# Substitutions in an antibody Fv against an exosome protein from Nanoarchaeota

Target, an exosome protein from Nanoarchaeota: MRVSEVKLSVIVHEGEDYNKIKEKVLDLLEGIDKEKVDIIENRGEGIVSSNLIYISVKIKKKEHIHTFFRNLIKRGLDIDRFLDEMNFDEDYNIYVRLDKSYLLEKDKVFPLYGDDVFHLKISIDGYGKDKEKVRDFFERYLKEVSNL

Starting Fv, with heavy (H:) and light (L:) chains each numbered sequentially: VH: EVKLHQSGAELVNPGASVKISCKAPGYTFTSRRIEWVKQRPGHGLEWIGEISLRSGKTNYNEKFKDKATFTADTSSNTAYMQLSSLTSDDSAVYYCAKNRFAYWGQGTTVTVSS VL: DIELTQSPSSMYASLGERVTITCKASQDRRVPINWFQQKPGKSPKTLIYHTDKLADGVPSRFSGSGSGQDYSLIISSLEFEDMGIYYCLQFGPYSNTFGGGTKLELK

A model of the two together, with the target as the first chain:
């Protein structure tokens, strides 16, 4: 198995500081060639708010994906908590929510199943995937990244 | 049904320590965190902190950082909470819980004699 | 840290009455609220998770709603077995916070 893609996304709600949130997204890409990642911004309307900005980043190169997770580790990513907060889709891609205010205000990563978050989608390629095998693989992956 | 099993009631002297156990079933579910909660008679619930049965990593409510110490035996799926320097304020029912408090232990009553 | 203020702290209600219990967060963190029921001498039991989702085995007379700082637990028609203490909870990066509780007693 290997990590084939990471998608990071966040909503900028009406009245929030777009530049602060955008800068935090870019901070998480430190050491990554930003010309080699897809950064997309879309405007939309929410049920409660008329103006939303969706910021999303897709990271596909192996070296950039490693650097991205190292940037999360540097910001205090708790591997056990991350593994506990993972959700899976039908293809066993991994979804994790990271508390938005904690990342913006303290520059710290905290997996939390909330409604105002940075969303991670982690695509895993491989044969014979199930939840337990993908979980075991990704645990080893994060432990390796945290060790260098 | 998922059941967490806690150790029995404790009657202890002021200044002593007590250690409470919480045994989780051997599930292959993703979450291995055990939450600890305090409830004094006639009072509300207070979150003490959590421990991972996977790694032994702990997170404490700052209020309880110097009162509670968590340990784990991952081979037996058992979490432990030690309460130190006991006072009458520590007399309470202590619960463990799992899966974002979806499953609770039966509670352990600690009574600090005066 | 956030605080959750439940209202009322205690109340009396009659069988068949619609009961509303509120939980007010000190900040809007856009984090869901869970609701728990505790009967005398028993452990708490999850009623509602993620603000409005009914836990397995919980009667449909229970519901939850809210957003921002204001959340509610509703019992559409009170049953004798619904007496006890009700708590709200919000998760957070610093701590998990319970409300002060609401004691529900039969009139």
């Amino acid at each position: 198995m290997r990590v084939s893609e990471v998608k990071l996304s966040v909503i900028v709600h009406e009245g929030e500081d777009y530049n602060k949130i955008k800068e935090k997204v870019l901070d998480l890409l430190e050491g990554i060639d930003k010309e080699k990642v897809d950064i997309i911004e879309n405007r939309g309307e929410g049920i409660v708010s008329s103006n939303l900005i969706y910021i999303s980043v897709k990271i596909k190169k192996k070296e950039h994906i490693h650097t991205f997770f190292r940037n999360l580790i540097k910001r205090g990513l708790d591997i056990d908590r991350f593994l506990d907060e993972m959700n899976f889709d039908e293809d066993y891609n991994i979804y994790v929510r990271l508390d938005k205010s904690y990342l913006l205000e303290k520059d710290k990563v905290f997996p939390l199943y909330g409604d105002d978050v940075f969303h991670l989608k982690i695509s895993i390629d491989g044969y014979g995937k199930d939840k337990e095998k993908v979980r075991d693989f990704f645990e080893r992956y994060l432990k390796e990244v945290s060790n260098l | 049904e998922v059941k967490l099993h806690q150790s029995g009631a404790e009657l202890v002297n002021p200044g002593a320590s007590v250690k409470i156990s919480c045994k989780a079933p051997g599930y292959t579910f993703t979450s291995r965190r055990i939450e600890w909660v305090k409830q004094r008679p006639g009072h509300g619930l207070e979150w003490i902190g959590e421990i991972s049965l996977r790694s032994g990593k702990t997170n404490y409510n700052e209020k309880f950082k110097d009162k509670a110490t968590f340990t784990a035996d991952t081979s037996s799926n058992t979490a432990y909470m030690q309460l130190s320097s006991l006072t009458s304020d520590d007399s309470a029912v202590y619960y463990c819980a799992k899966n974002r408090f979806a499953y609770w232990g039966q509670g352990t009553t600690v009574t600090v004699s005066s | 840290d956030i605080e959750l203020t439940q209202s009322p702290s205690s109340m009396y209600a009659s069988l068949g009455e619609r009961v509303t219990i509120t939980c007010k967060a000190s900040q809007d963190r856009r984090v869901p609220i869970n609701w728990f029921q505790q009967k005398p001498g028993k452990s708490p039991k999850t009623l509602i998770y993620h603000t409005d989702k009914l836990a397995d085995g919980v009667p449909s007379r229970f519901s939850g709603s809210g957003s921002g700082q204001d959340y509610s637990l509703i019992i559409s028609s009170l049953e004798f077995e619904d007496m006890g203490i009700y708590y709200c909870l919000q998760f957070g990066p610093y701590s998990n916070t319970f409300g002060g509780g609401t004691k529900l007693e039969l009139k």

All structures and effects on binding described here are computed predictions, not laboratory measurements.

## H:Ser52→Val

With H:Ser52→Val, predicted affinity decreases sharply. The serine, in CDR-H2, rests against target Asp80, whereas the valine candidate cannot be placed reliably on the target. A branched, nonpolar side chain probably fits poorly beside this carboxylate. Serine stays.

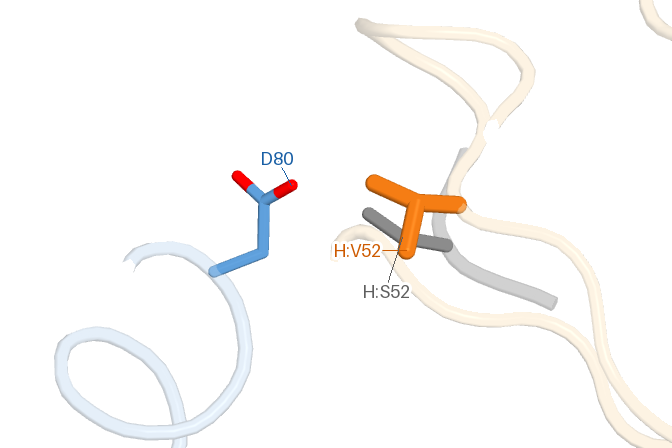
H:Ser52→Val beside target Asp80, with the old side chain in gray, the new one in orange and the target in blue. These views use one predicted model apiece and draw its polar contacts as dashes; only those that persist from model to model count as bonds in the text.

## L:Tyr94→Asp

The substitution L:Tyr94→Asp leaves predicted affinity essentially unchanged. In CDR-L3, the tyrosine lies against target Tyr102, which the shorter aspartate only grazes. This aromatic contact seems to contribute little in the starting design, and the substitution is not kept.

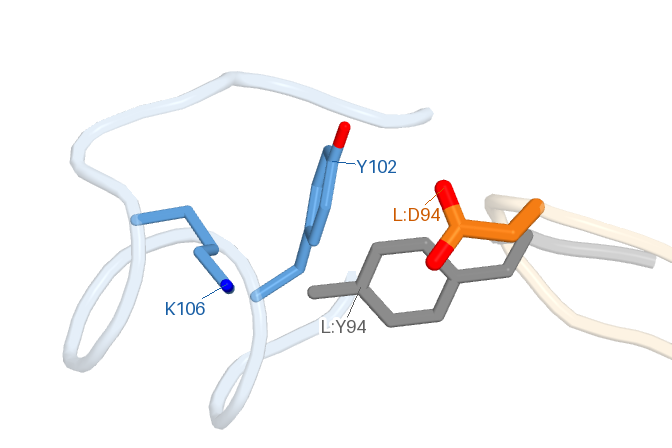
L:Tyr94→Asp with target Tyr102 and Lys106.

## H:Arg33→Glu

The H:Arg33→Glu candidate is predicted to bind far worse. This CDR-H1 arginine forms salt bridges with target Asp84 and Glu85, and packs against Asp84 and, despite their shared charge, target Arg81. Glutamate yields no dependable model of the complex, plausibly because it gives up packing and brings a negative charge to an acidic helix. Arginine is retained.

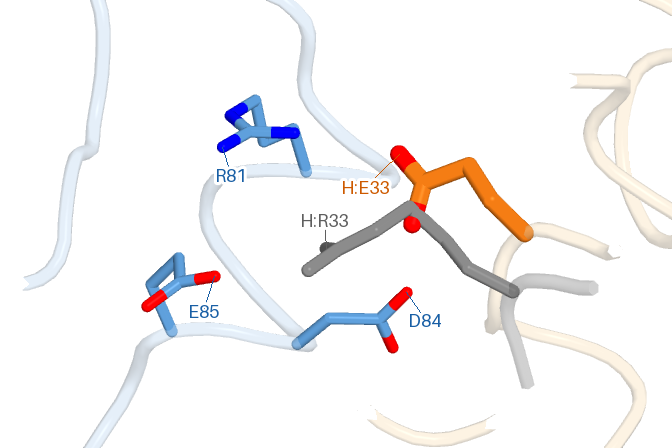
H:Arg33→Glu with target Arg81, Asp84 and Glu85.

## H:Lys57→Arg and H:Arg100→Asn

Together, H:Lys57→Arg and H:Arg100→Asn have a roughly neutral predicted effect. In CDR-H2, lysine's salt bridge to target Asp78 gives way to glancing contacts with target Leu77, Asp78 and Ile79. In CDR-H3, asparagine replaces the salt bridge to target Glu85 with a hydrogen bond. Neither bridge appears indispensable, although one substitution could be offsetting the other. Neither is carried forward.

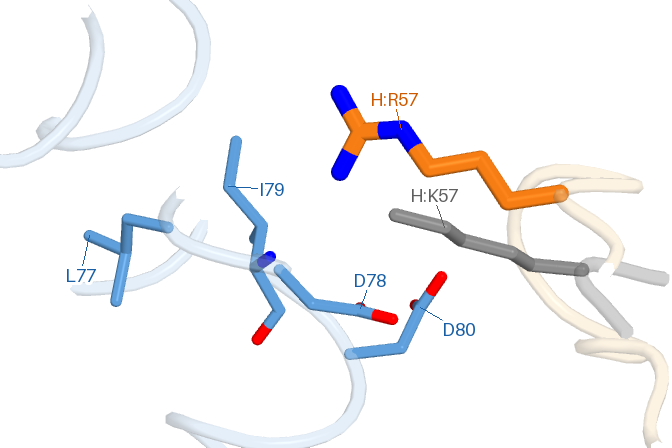
H:Lys57→Arg with target Leu77, Asp78, Ile79 and Asp80.

## H:Thr30→Asn and L:Phe91→Asp

Predicted affinity decreases when H:Thr30→Asn accompanies L:Phe91→Asp. The CDR-H1 position loses its contact with target Arg135. In CDR-L3, phenylalanine's packing against target Leu112 is exchanged for a salt bridge to target Arg81, with the new aspartate close to the like-charged target Glu85. Meanwhile, H:Glu50 loses its own bridge to Arg81, and L:Arg29 its bridge to target Asp99. The new ion pair may merely displace an existing one, but the two substitutions cannot be judged separately. Both are dropped.

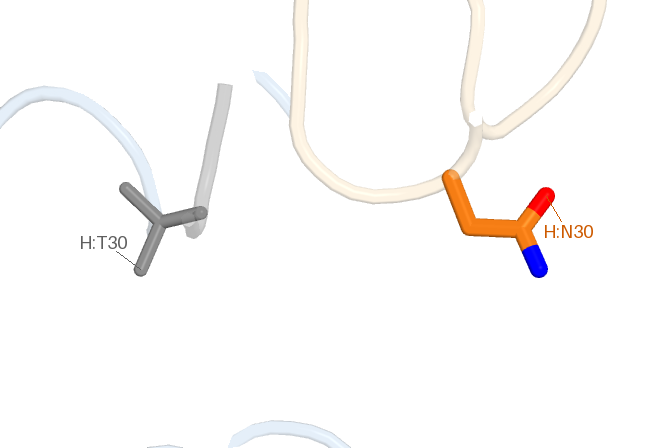
H:Thr30→Asn, with the old binder laid onto the new pose and no target residue near enough to draw.

## L:Arg30→Lys

The predicted effect of L:Arg30→Lys is positive. The CDR-L1 arginine forms salt bridges with target Glu16 and Asp116 but sits near the positive target Lys100. Lysine keeps the packing against Asp116 and a backbone-to-backbone hydrogen bond with target Asp115, while losing both bridges and the approach to Lys100. Relief of repulsion may outweigh the lost bridges, though the contacts do not settle this. The candidate becomes the best design so far.

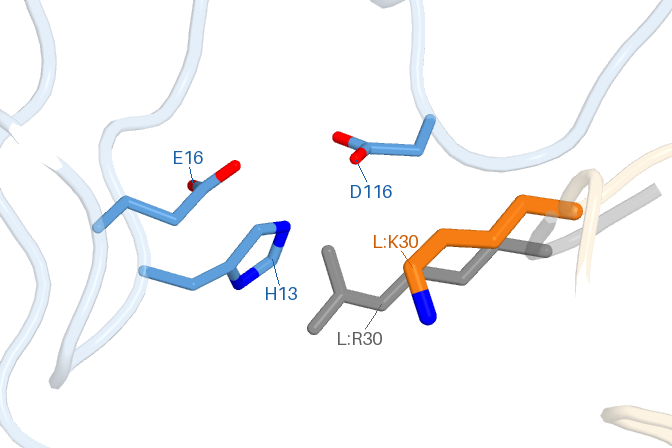
L:Arg30→Lys with target His13, Glu16 and Asp116.

## H:Arg33→Glu in the L:Lys30 background

On this background, H:Arg33→Glu again has a strongly negative predicted effect. Here the arginine packs against target Arg81 and Asp84 and pairs its charge with Asp84. With glutamate, no reliable binding arrangement emerges, so the light-chain change evidently does not compensate. The candidate is discarded.

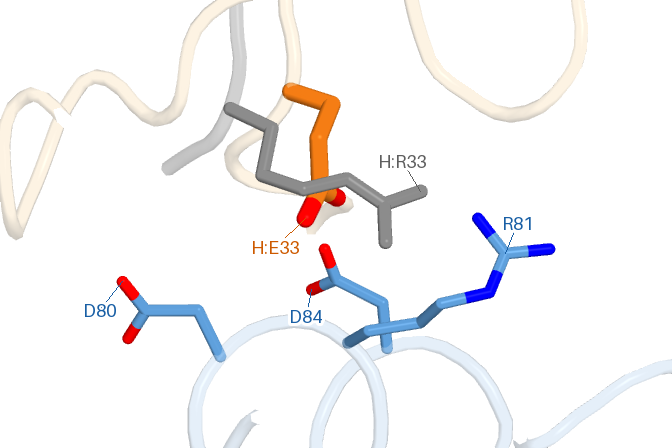
H:Arg33→Glu with target Asp80, Arg81 and Asp84.

## H:Arg33→Gln

Predicted affinity decreases steeply with H:Arg33→Gln. Arginine's contacts with target Arg81 and Asp84 give way to a complex too uncertain to interpret. Because glutamine is neutral, charge repulsion cannot be the whole explanation at this position; losing a large side chain's contacts may also matter. Glutamine is not adopted.

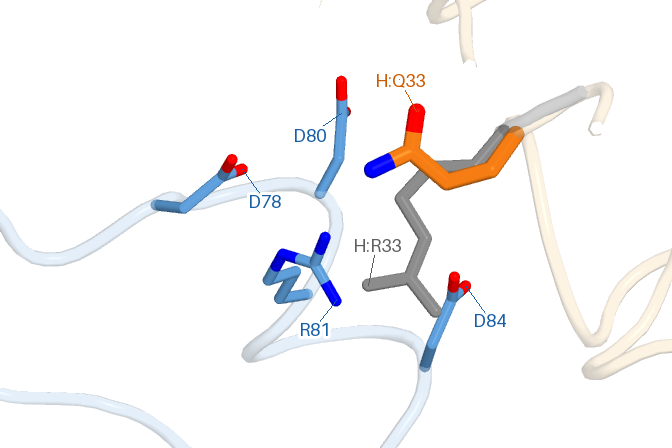
H:Arg33→Gln with target Asp78, Asp80, Arg81 and Asp84.

## H:Ser31→His and H:Arg54→Asp

A candidate combining H:Ser31→His and H:Arg54→Asp is predicted to bind worse. In CDR-H1, serine hydrogen-bonds to target Asp84, while histidine leans on that residue and bonds to its backbone. In CDR-H2, arginine's salt bridges with target Asp80 and Glu139 disappear, leaving aspartate near both acids, though paired with target Lys143. The charge reversal is a plausible cause, but histidine may share the cost. Neither is kept.

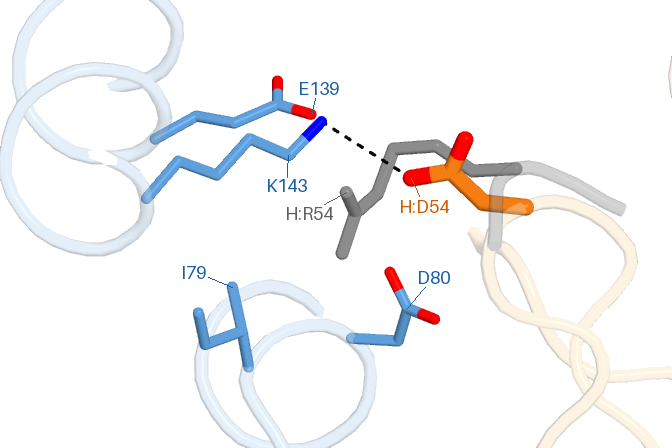
H:Arg54→Asp with target Ile79, Asp80, Glu139 and Lys143.

## H:Tyr27→Thr and H:Phe29→Tyr

With H:Tyr27→Thr and H:Phe29→Tyr, predicted affinity increases. Neither new CDR-H1 residue touches the target consistently, and phenylalanine's contact with target Glu132 is lost, so direct contacts do not explain the gain. Nearby, H:Arg32 acquires a salt bridge to target Glu139, H:Arg33 shifts its packing from target Asp84 to Asp80, and H:Ser55 loses its hydrogen bond to Asp80. The pair may act by reshaping the loop. Both enter the best design so far.

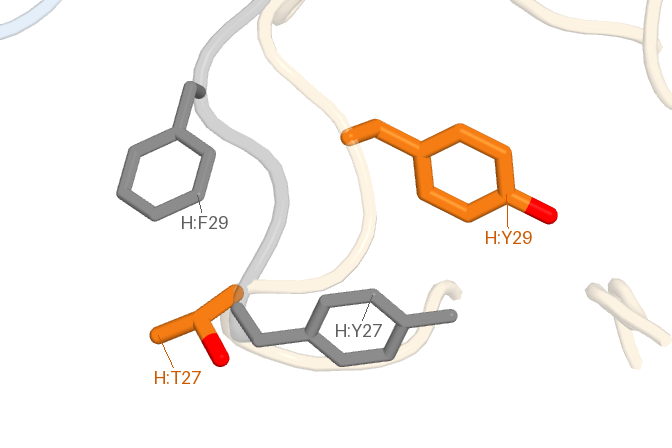
H:Phe29→Tyr and H:Tyr27→Thr, with the old binder laid onto the new pose and no target residue near enough to draw.

## H:Ser31→Arg

The predicted effect of H:Ser31→Arg is strongly negative. Serine's hydrogen bond to target Asp84 becomes packing and a bond to that residue's backbone, as with histidine. CDR-H2 gains contacts with target Asp78 and Asp80, but H:Arg32 loses its bridge to target Glu139, and H:Arg33 and H:Arg54 lose packing against target Asp80 and Lys143, respectively. Extra bulk here probably shifts the neighboring residues. Serine remains.

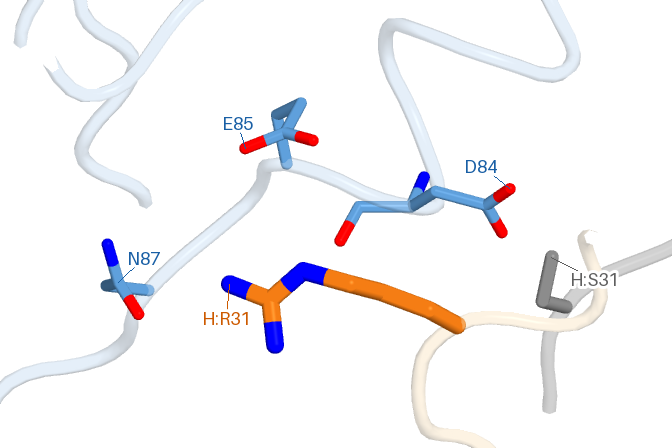
H:Ser31→Arg with target Asp84, Glu85 and Asn87.

## H:Arg33→Tyr

The H:Arg33→Tyr candidate is predicted to bind better. Tyrosine gives up the salt bridge to target Asp84 but preserves packing against target Asp80 and Arg81, without placing a positive charge beside the latter. It also packs against and hydrogen-bonds to target Asp78, and its backbone bonds to Asp84. Next door, H:Arg32 gains contacts with target Asp80, Leu83 and Asp84, while H:Ser31 loses its bond to Asp84 and H:Arg54 releases Asp80.

Set beside glutamate and glutamine, this suggests that the position needs a large, flat, hydrogen-bonding side chain more than a positive charge. Tyrosine joins the best design so far.

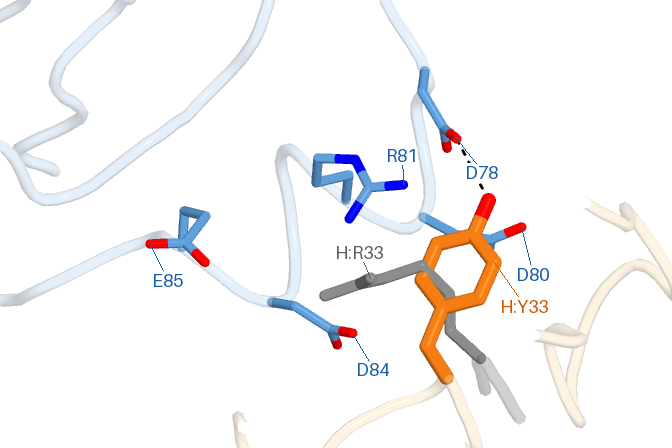
H:Arg33→Tyr with target Asp78, Asp80, Arg81, Asp84 and Glu85.

## H:Arg32→Phe and L:Tyr94→Pro

Pairing H:Arg32→Phe with L:Tyr94→Pro decreases predicted affinity. Phenylalanine retains arginine's packing against target Asp80, Leu83 and Asp84, but cannot form its salt bridges with Asp80 and Glu139, which pass to H:Arg54. L:Tyr94 by now hydrogen-bonds to target Ser101, Glu105 and the backbone of Tyr102, whereas proline merely brushes Tyr102. Either loss of polar contacts could be responsible, and both substitutions are set aside.

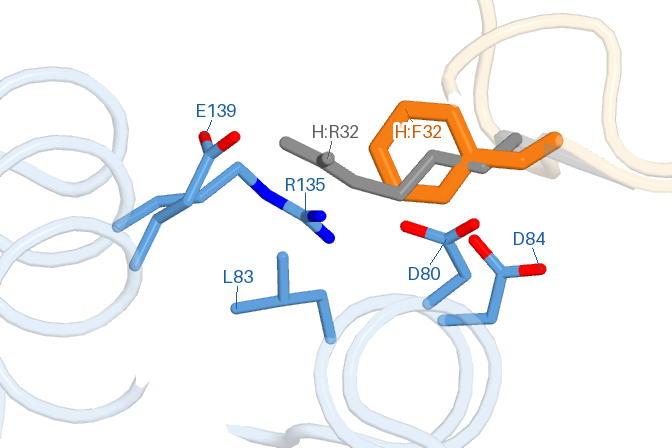
H:Arg32→Phe with target Asp80, Leu83, Asp84, Arg135 and Glu139.

## H:Arg32→Tyr and H:Asn59→Leu

The candidate carrying H:Arg32→Tyr and H:Asn59→Leu is predicted to bind worse. Tyrosine still lies against target Asp80 and Leu83, but offers only a hydrogen bond to target Glu139 in place of the salt bridges. In CDR-H2, both asparagine and leucine scarcely reach target Arg81. As with phenylalanine, the lost charge at H:32 is a likely factor, though neither candidate isolates it. The pair is not retained.

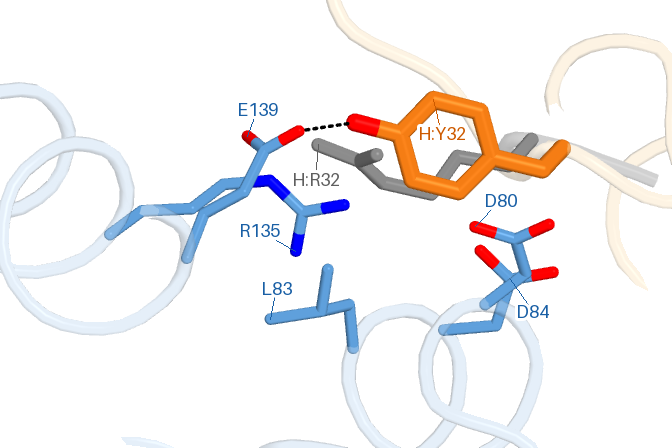
H:Arg32→Tyr with target Asp80, Leu83, Asp84, Arg135 and Glu139.

## H:Arg100→Tyr

Predicted affinity decreases greatly with H:Arg100→Tyr. Arginine packs against target Glu85 and forms a salt bridge with it; tyrosine hydrogen-bonds to Glu85 and rests on target Asp84. H:Arg32 also loses its hold on target Asp80 and Leu83. Since asparagine is tolerated in an earlier paired candidate, the ring's bulk may matter more than the missing charge. Arginine stays.

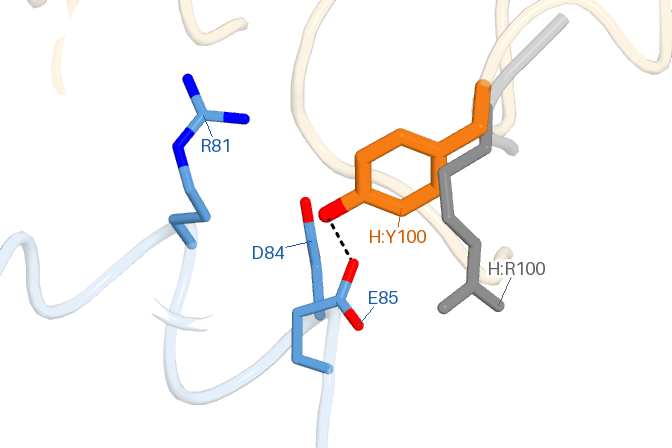
H:Arg100→Tyr with target Arg81, Asp84 and Glu85.

## The resulting design

The best design overall carries H:Tyr27→Thr, H:Phe29→Tyr, H:Arg33→Tyr and L:Arg30→Lys. It is predicted to bind far better than the starting Fv, with a confidently modelled interface.

Final sequence: VH: EVKLHQSGAELVNPGASVKISCKAPGTTYTSRYIEWVKQRPGHGLEWIGEISLRSGKTNYNEKFKDKATFTADTSSNTAYMQLSSLTSDDSAVYYCAKNRFAYWGQGTTVTVSS VL: DIELTQSPSSMYASLGERVTITCKASQDRKVPINWFQQKPGKSPKTLIYHTDKLADGVPSRFSGSGSGQDYSLIISSLEFEDMGIYYCLQFGPYSNTFGGGTKLELK

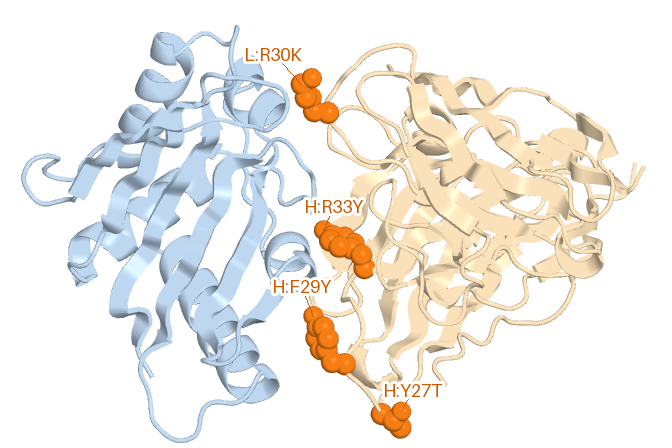
The whole final complex, with the target in pale blue, the binder in pale orange and the substituted side chains as orange spheres.

## What this target wants from a binder

The predictions favor a heavy chain that engages the largely acidic target stretch from Asp78 to Glu85. Arginine suits H:32, where it bridges target Asp80 and Glu139, and a large, hydrogen-bonding tyrosine suits H:33, against target Asp78, Asp80 and Arg81. Around them, H:Glu50 pairs with target Arg81, H:Arg100 pairs with target Glu85, and the small H:Ser52 and H:Ser55 hydrogen-bond to Asp80.

The light chain covers a second patch: L:Val31 meets target Leu112, L:His50 meets target Tyr113, and L:Pro93 and L:Tyr94 lie against target Tyr102. Lysine is favored over arginine at L:30, beside target Asp116.

The predictions most clearly disfavor glutamate or glutamine at H:33, valine at H:52, arginine at H:31 and tyrosine at H:100. Paired substitutions also argue, less firmly, against aromatic residues at H:32 and aspartate at H:54 or L:91. Even on this acidic surface, positive charge appears to help only where the side chain also fits.